# A nanobody against a KTSC domain-containing protein

## The starting design

The starting design is a 120-residue nanobody that sits against a helix and nearby loops of its target, a KTSC domain-containing protein.

Target sequence: MDRTAVRSREIALIGYDENTRVLEVTFRRGGVYRFKNVPADMHHKLIHAESIGTFFSGEIKGRYDYEKIS

Starting nanobody: QVQLQESGGGLVQPGGSLRLSCAASGFSSSVWYMSWVRQAPGEGREWVSSISLSDGSTFYAKSVKGRFTIARDNVKNTLYLLMDSLKSDDTAVYYCAKGSKIRGILERSWGQGTQVTVSS

Folding the sequences together gives this model.
Amino acid sequence: MDRTAVRSREIALIGYDENTRVLEVTFRRGGVYRFKNVPADMHHKLIHAESIGTFFSGEIKGRYDYEKIS
Amino acid sequence: QVQLQESGGGLVQPGGSLRLSCAASGFSSSVWYMSWVRQAPGEGREWVSSISLSDGSTFYAKSVKGRFTIARDNVKNTLYLLMDSLKSDDTAVYYCAKGSKIRGILERSWGQGTQVTVSS
């Protein structure tokens, strides 16, 4: 999974694997989370959102099963 | 100077078609993808479509899939959005966008936009 740094107050890195449909989010304050069954268009919406942090909180958080991996 | 400049917007009836163009100047190897995003009055920006510059893969928002086509002319450095079966919900300012990795950081930039109005 390729991970990219983003300009956001809360999110440091975003990675996505289209084959497994896993979205990985690394937070600046700590914690890495993998969200399961995230459609590719949701990933595109996230990285194109005016505020990546606001979009994540409003559209992804609480809508997909996830696993904290660190 | 100006790196992304959109054109081709206008007034069209429901069911109509338009082709948007985006002239891009100064490509570098750091460019990942080019995209179209749109913003309706009083709304946030909505991603519409992307094309990956590494392998040419195309991606579409669910709301436009099957109606819109993104294409790129590498010789002219021009990005297109072919819009068919237009609906009133497609009314928005359309922005050409690019995403680049600069020192590992996603840097995003947008053009000035072109207005698309779909009304009877």
């Amino acid at each position: 999974m390729d991970r990219t740094a983003v300009r956001s107050r809360e999110i440091a890195l975003i990675g996505y694997d289209e084959n497994t449909r896993v979205l990985e989010v690394t937070f600046r304050r700590g914690g890495v989370y993998r969200f399961k069954n995230v459609p590719a268009d949701m990933h595109h919406k996230l990285i194109h959102a005016e505020s990546i942090g606001t979009f994540f909180s409003g559209e992804i958080k609480g809508r997909y099963d996830y696993e904290k991996i660190s | 100077q100006v790196q992304l400049q959109e054109s081709g917007g206008g007034l069209v009836q429901p069911g109509g078609s338009l082709r948007l163009s985006c002239a891009a100047s100064g490509f570098s190897s750091s460019v990942w993808y080019m995209s179209w995003v749109r913003q309706a009055p009083g709304e946030g920006r909505e991603w519409v479509s992307s094309i990956s510059l590494s392998d040419g893969s195309t991606f579409y928002a669910k709301s436009v899939k099957g109606r819109f086509t993104i294409a790129r002319d590498n010789v002219k450095n021009t990005l297109y959005l072919l819009m068919d079966s237009l609906k009133s919900d497609d009314t928005a300012v359309y922005y050409c966008a690019k995403g680049s990795k600069i020192r590992g950081i996603l840097e995003r930039s947008w053009g000035q936009g072109t207005q698309v109005t779909v009304s009877s």

All structures and binding effects here are computed, not measured. Numbering is sequential along each chain and follows no antibody scheme.

On the helix, target H48 is surrounded by binder Y33, S35, V37 and W47, with S35 supplying a hydrogen bond. Binder W47 also covers target D41, H44 and K45, while binder F59 rests on H44. The binder's CDR3 runs along the target's N-terminal segment from D2 to R7, and binder R108 reaches the end of the helix.

Each mutant is built from, and compared with, the best design so far, called the template.

## K101->R

Binder K101, in CDR3, forms a salt bridge with target D2 and both touches and hydrogen-bonds to T4. The model says K101->R leaves the interface about as strong as before. Arginine keeps the T4 contacts but loses the salt bridge, suggesting that this charge pair is dispensable. The template keeps lysine.

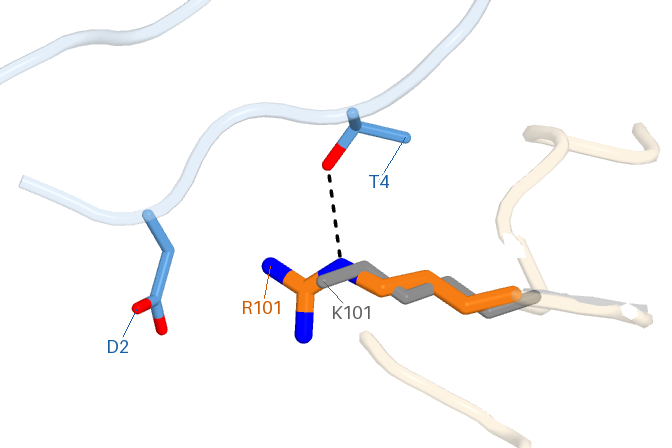
K101->R beside target D2 and T4, with the old side chain gray, the new one orange and target residues blue. Throughout, dashed lines are the polar contacts of just the one model drawn; a bond that most other predictions lack is treated as absent in the text.

## L106->W

Binder L106, in CDR3, lies against target V6 and makes a backbone hydrogen bond with A5. The L106->W mutant is predicted to be a worse binder. Its placement is uncertain, but the large indole may not fit the space leucine occupies.

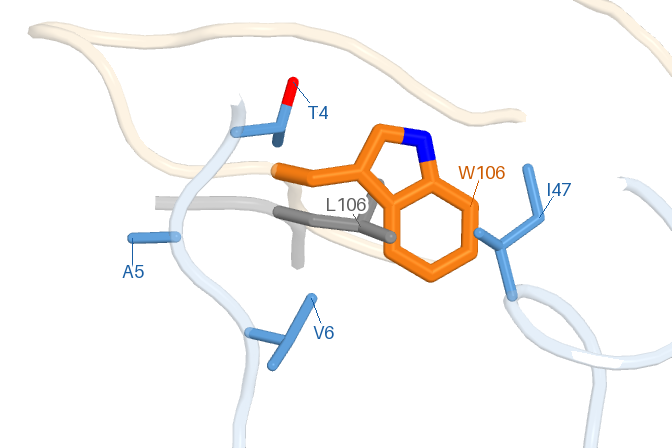
L106->W with target T4, A5, V6 and I47.

## R108->M

Binder R108, in CDR3, hydrogen-bonds to the backbone of target I47 and A49 and leans on I52. Once R108->M is introduced, predicted binding is neither tighter nor weaker. Methionine touches target H48 instead, while binder V37 loses contact with H48 and binder I105 with target R7. The new nonpolar contact may offset these losses. The template is unchanged.

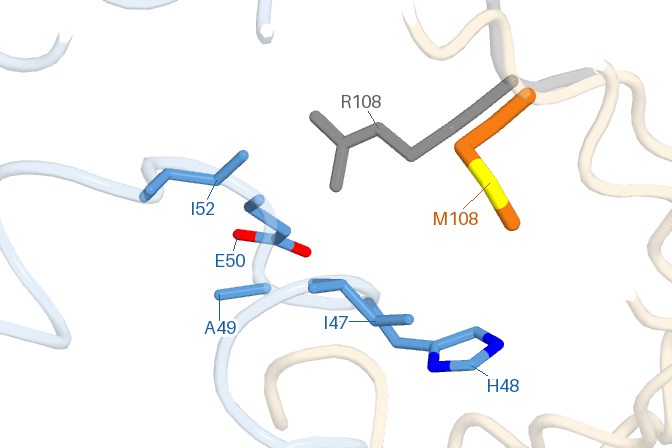
R108->M with target I47, H48, A49, E50 and I52.

## F59->K

Binder F59, in CDR2, rests its ring on target H44. Introducing F59->K is expected to leave binding much as it is. Lysine still touches H44 and adds a salt bridge to target E18, though binder K101 loses its packing against target T4. The charge pair may only repay what is lost, and phenylalanine stays.

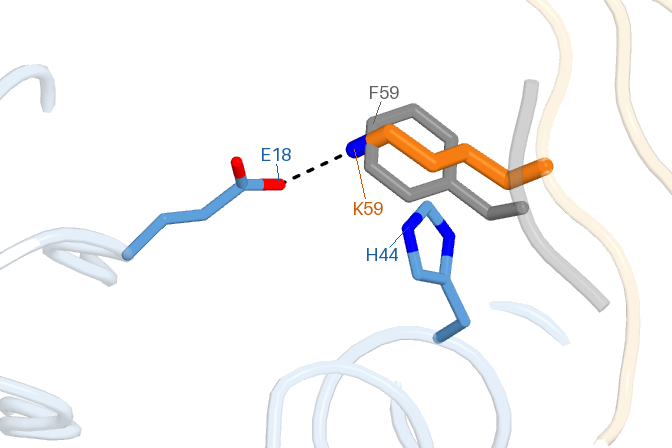
F59->K with target E18 and H44.

## L106->H

Histidine replaces the binder leucine that meets target A5 and V6. The L106->H mutant is predicted to bind far less avidly than the template. No reliable bound arrangement emerges; a polar ring is plausibly a poor partner for valine's methyl groups.

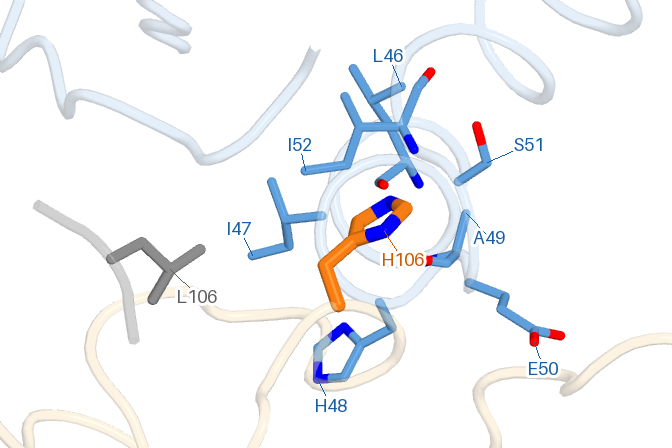
L106->H laid onto the template's pose, with target residues L46 through I52.

## L106->M

Methionine, flexible and unbranched, takes the place of binder L106 against target V6. The model says L106->M weakens the interface. The new contacts cannot be assigned, but the result suggests that hydrophobicity alone is insufficient and that leucine's shape matters.

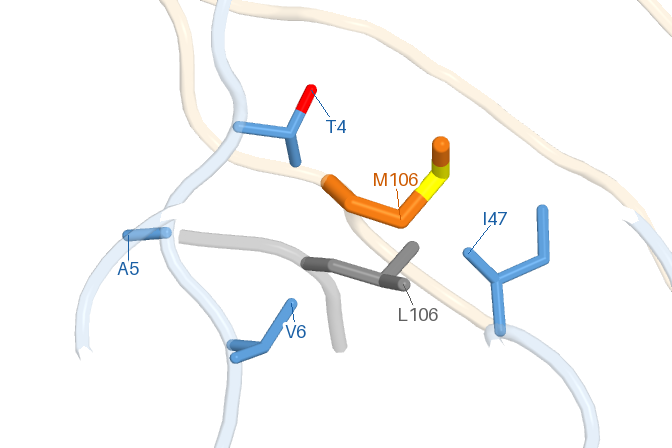
L106->M with target T4, A5, V6 and I47.

## E107->Y

Binder E107, in CDR3, forms a salt bridge with target R7. By the computation, E107->Y is probably a worse binder. Its pose is unsettled, and the simplest inference is that neutral tyrosine cannot replace a negative charge facing arginine.

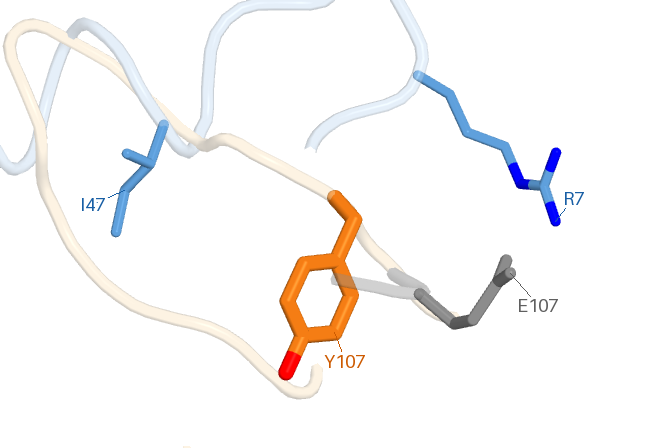
E107->Y laid onto the template's pose, with target R7 and I47.

## K101->Y

Tyrosine replaces the binder lysine that reaches target D2 and T4. Once K101->Y is introduced, the nanobody becomes a far weaker binder in the model. It has no dependable pose. Since arginine manages without the D2 salt bridge, the likelier problem is a rigid, neutral ring replacing a flexible, positive chain.

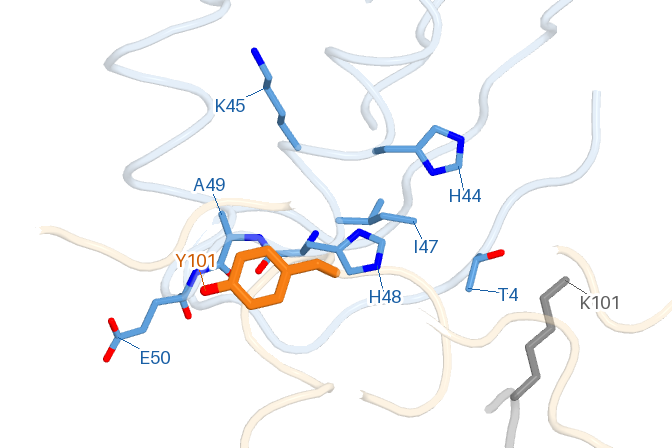
K101->Y laid onto the template's pose, with target residues including T4, H44, I47 and H48.

## L106->I

This mutation moves the branch of binder L106, the partner of target A5 and V6, one carbon nearer the backbone. Introducing L106->I is predicted to lower binding sharply. The geometry is unresolved, but branching so close to the main chain could disturb both the fit against V6 and the hydrogen bond to A5.

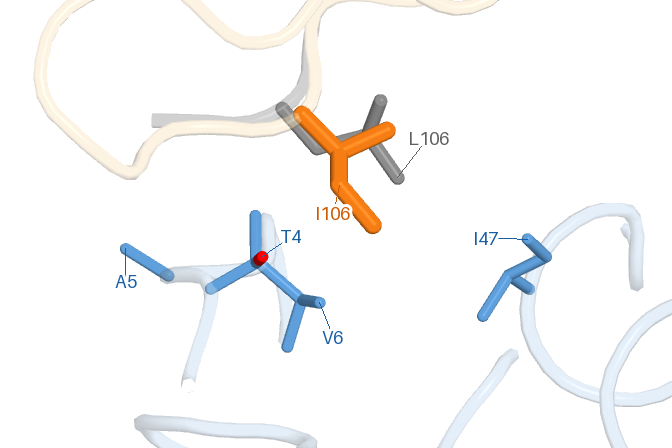
L106->I with target T4, A5, V6 and I47.

## R108->Q

Glutamine replaces the binder arginine that contacts target I47, A49 and I52. In the model, the R108->Q mutant should bind less avidly than the template. Its contacts are uncertain. Glutamine may be too short to reproduce arginine's hydrogen bonds and too polar to compensate as methionine seems to.

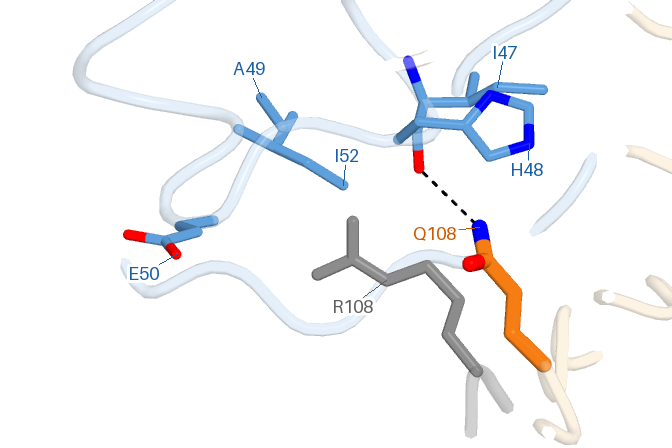
R108->Q with target I47, H48, A49, E50 and I52.

## S50->G

Binder S50, in CDR2, only grazes target H44 and H48. The S50->G mutant is predicted to be a much worse binder. It cannot be placed reliably, and such light starting contacts do not explain so large a loss. The hydroxyl may matter near the histidines, or glycine may loosen the strand.

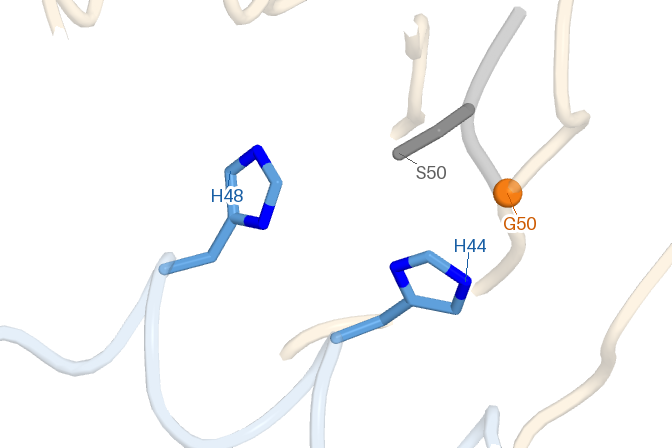
S50->G with target H44 and H48.

## G104->V

Binder G104, in CDR3, shares a backbone hydrogen bond with target A5. The model says G104->V greatly weakens the interface. No clear pose results. Glycine allows backbone angles and close approaches that valine resists, so the loop may no longer lie along the target.

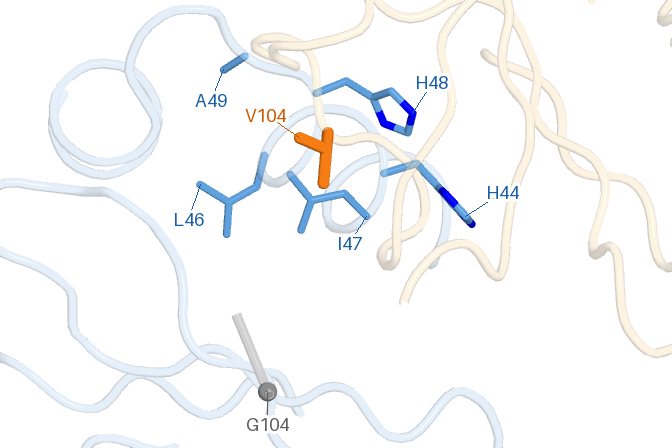
G104->V laid onto the template's pose, with target H44 and L46 through A49.

## S35->L

Binder S35, in CDR1, touches target H48 and hydrogen-bonds to it. By the computation, S35->L is probably a far worse binder. The complex is poorly defined, but leucine cannot make the side-chain hydrogen bond and likely crowds the histidine.

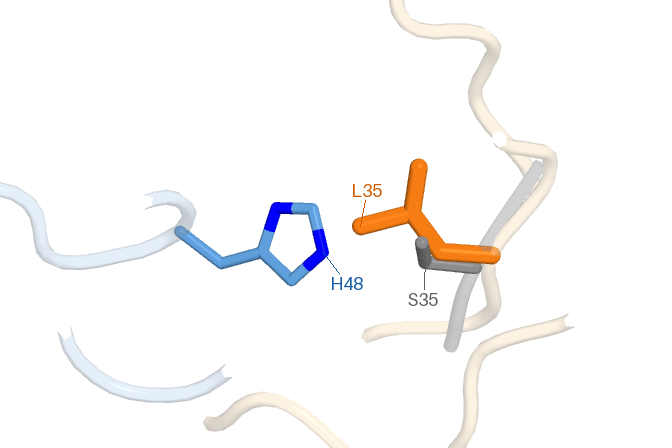
S35->L with target H48.

## I105->F

Binder I105, in CDR3, lies against target R7. Once I105->F is introduced, modelled binding stays about the same. Phenylalanine keeps that contact and also touches target A5. The position seems to have room for a ring without rewarding it, and the template keeps isoleucine.

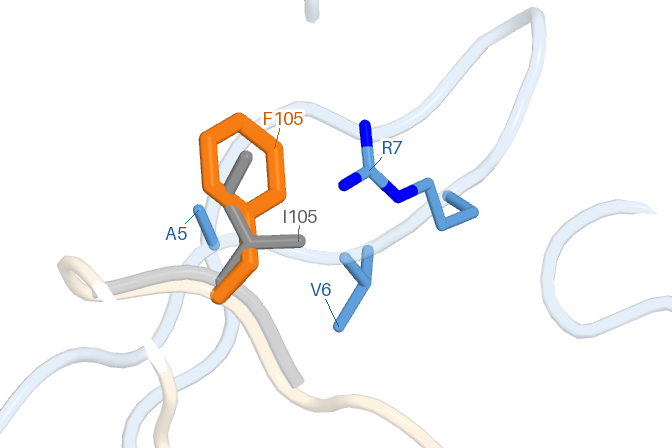
I105->F with target A5, V6 and R7.

## S50->Y

Tyrosine replaces the small binder serine that brushes target H44 and H48. Introducing S50->Y is expected to lower binding. The pose is uncertain, though the ring may be too bulky. Taken with glycine, this suggests a preference for a small polar side chain.

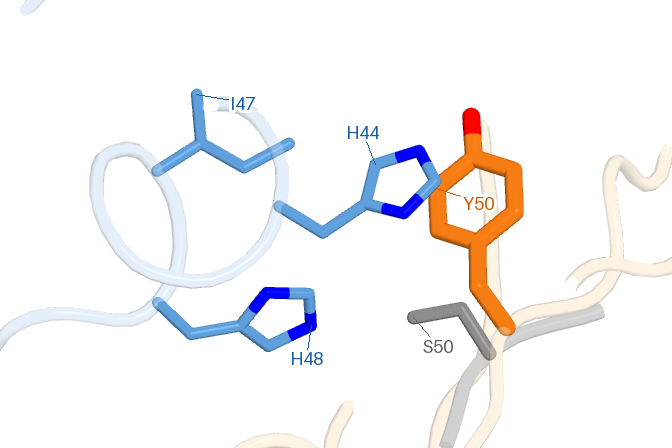
S50->Y with target H44, I47 and H48.

## S52->R

Binder S52, in CDR2, has no lasting contact with the target. The S52->R mutant is predicted to bind far more avidly than the template. Arginine forms a salt bridge with target E18, and binder W32 gains contact with target I47.

Its length probably lets arginine reach a charge that serine cannot. F59->K also reaches E18, but replaces a residue already in the interface, whereas this mutation recruits an unused position. The mutant becomes the template.

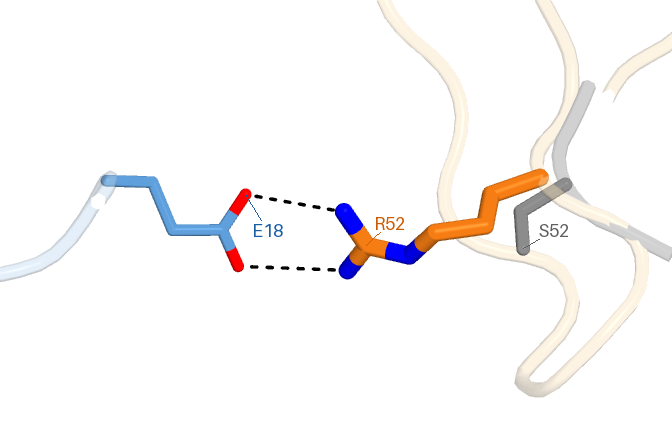
S52->R with target E18.

## L53->A

Binder L53, next to the new arginine, makes no consistent target contact. The model says L53->A strengthens the interface. Alanine makes none either, so contacts do not explain the gain; an indirect effect on CDR2 shape is possible. The template now carries S52->R + L53->A.

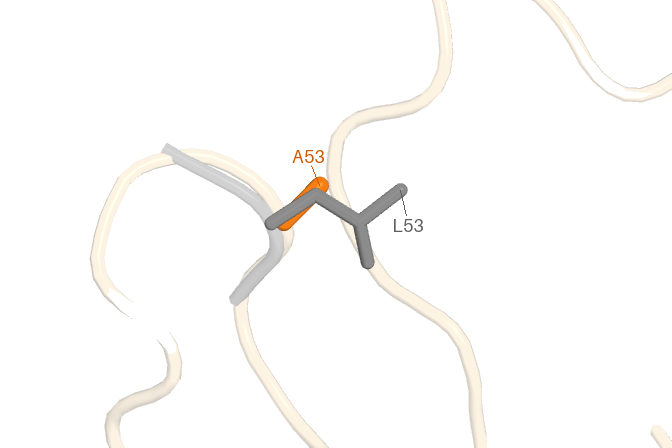
L53->A, with no target residue close enough to be drawn.

## S35->K

Lysine replaces the binder serine that hydrogen-bonds to target H48. The S35->K mutant is predicted to be a much worse binder. No trustworthy pose emerges. Since charged lysine and nonpolar leucine fare alike, limited room beside H48 is the likely common cause.

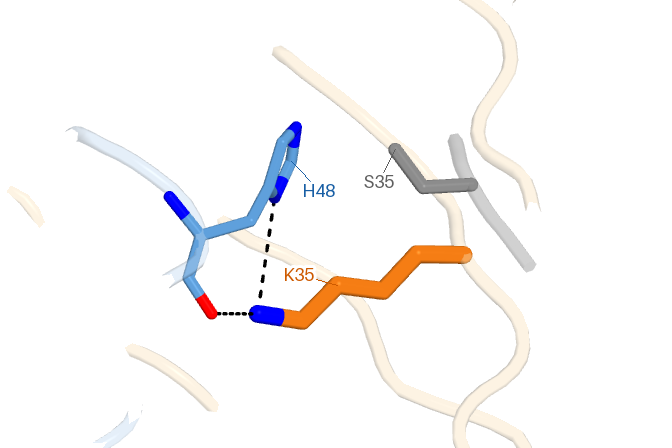
S35->K with target H48.

## G99->L

Binder G99, at the start of CDR3, has no persistent contact with the target. Once G99->L is introduced, the nanobody becomes a far tighter binder in the model. Leucine settles against target I47 and H48, and binder W110 now meets H48 too, while binder I105 loses contact with target R7. Leucine probably fills a gap over the helix and buries nonpolar surface. The mutation is kept.

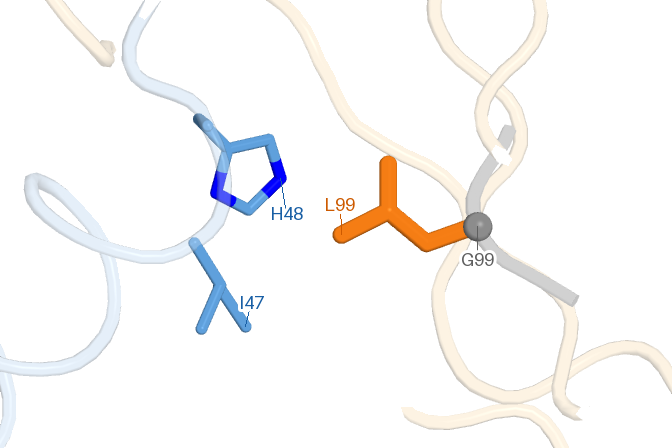
G99->L with target I47 and H48.

## The final design: S52->R + L53->A + G99->L

The best design carries these three mutations and is predicted, with a well-defined interface, to bind far better than the start.

Final nanobody: QVQLQESGGGLVQPGGSLRLSCAASGFSSSVWYMSWVRQAPGEGREWVSSIRASDGSTFYAKSVKGRFTIARDNVKNTLYLLMDSLKSDDTAVYYCAKLSKIRGILERSWGQGTQVTVSS

In this complex, binder S50 hydrogen-bonds to target H44 and H48, binder W32 rests on target H43 and I47, and binder R45 touches target E50. Binder K101 holds target T4 without the salt bridge to D2.

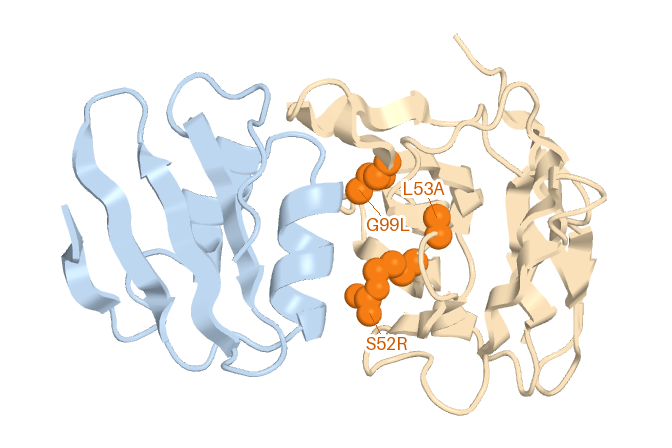
The whole final complex, with the target pale blue, the binder pale orange and side chains that differ from the start as orange spheres.

## What this target wants from a binder

The predictions favor a close enclosure of target H48 and its helix neighbors H44 and I47. On the binder, that means small hydrogen-bonding serines at 35 and 50, leucine at 99, and nonpolar surface from W32, Y33, V37, W47 and W110.

Along the target's N-terminal segment, they favor binder G104 and L106 pairing with the backbone of target A5, and a flexible, positive side chain at binder position 101. They also favor two charge pairs, binder R52 with target E18 and binder E107 with target R7, and alanine over leucine at binder position 53. The binder tolerates lysine at 59, phenylalanine at 105 and methionine at 108, with no predicted gain.

The binder changes to avoid, according to the predictions, are long side chains at 35, glycine or tyrosine at 50, tyrosine at 101 or 107, valine at 104 and glutamine at 108. At 106, even close relatives of leucine are expected to cost binding.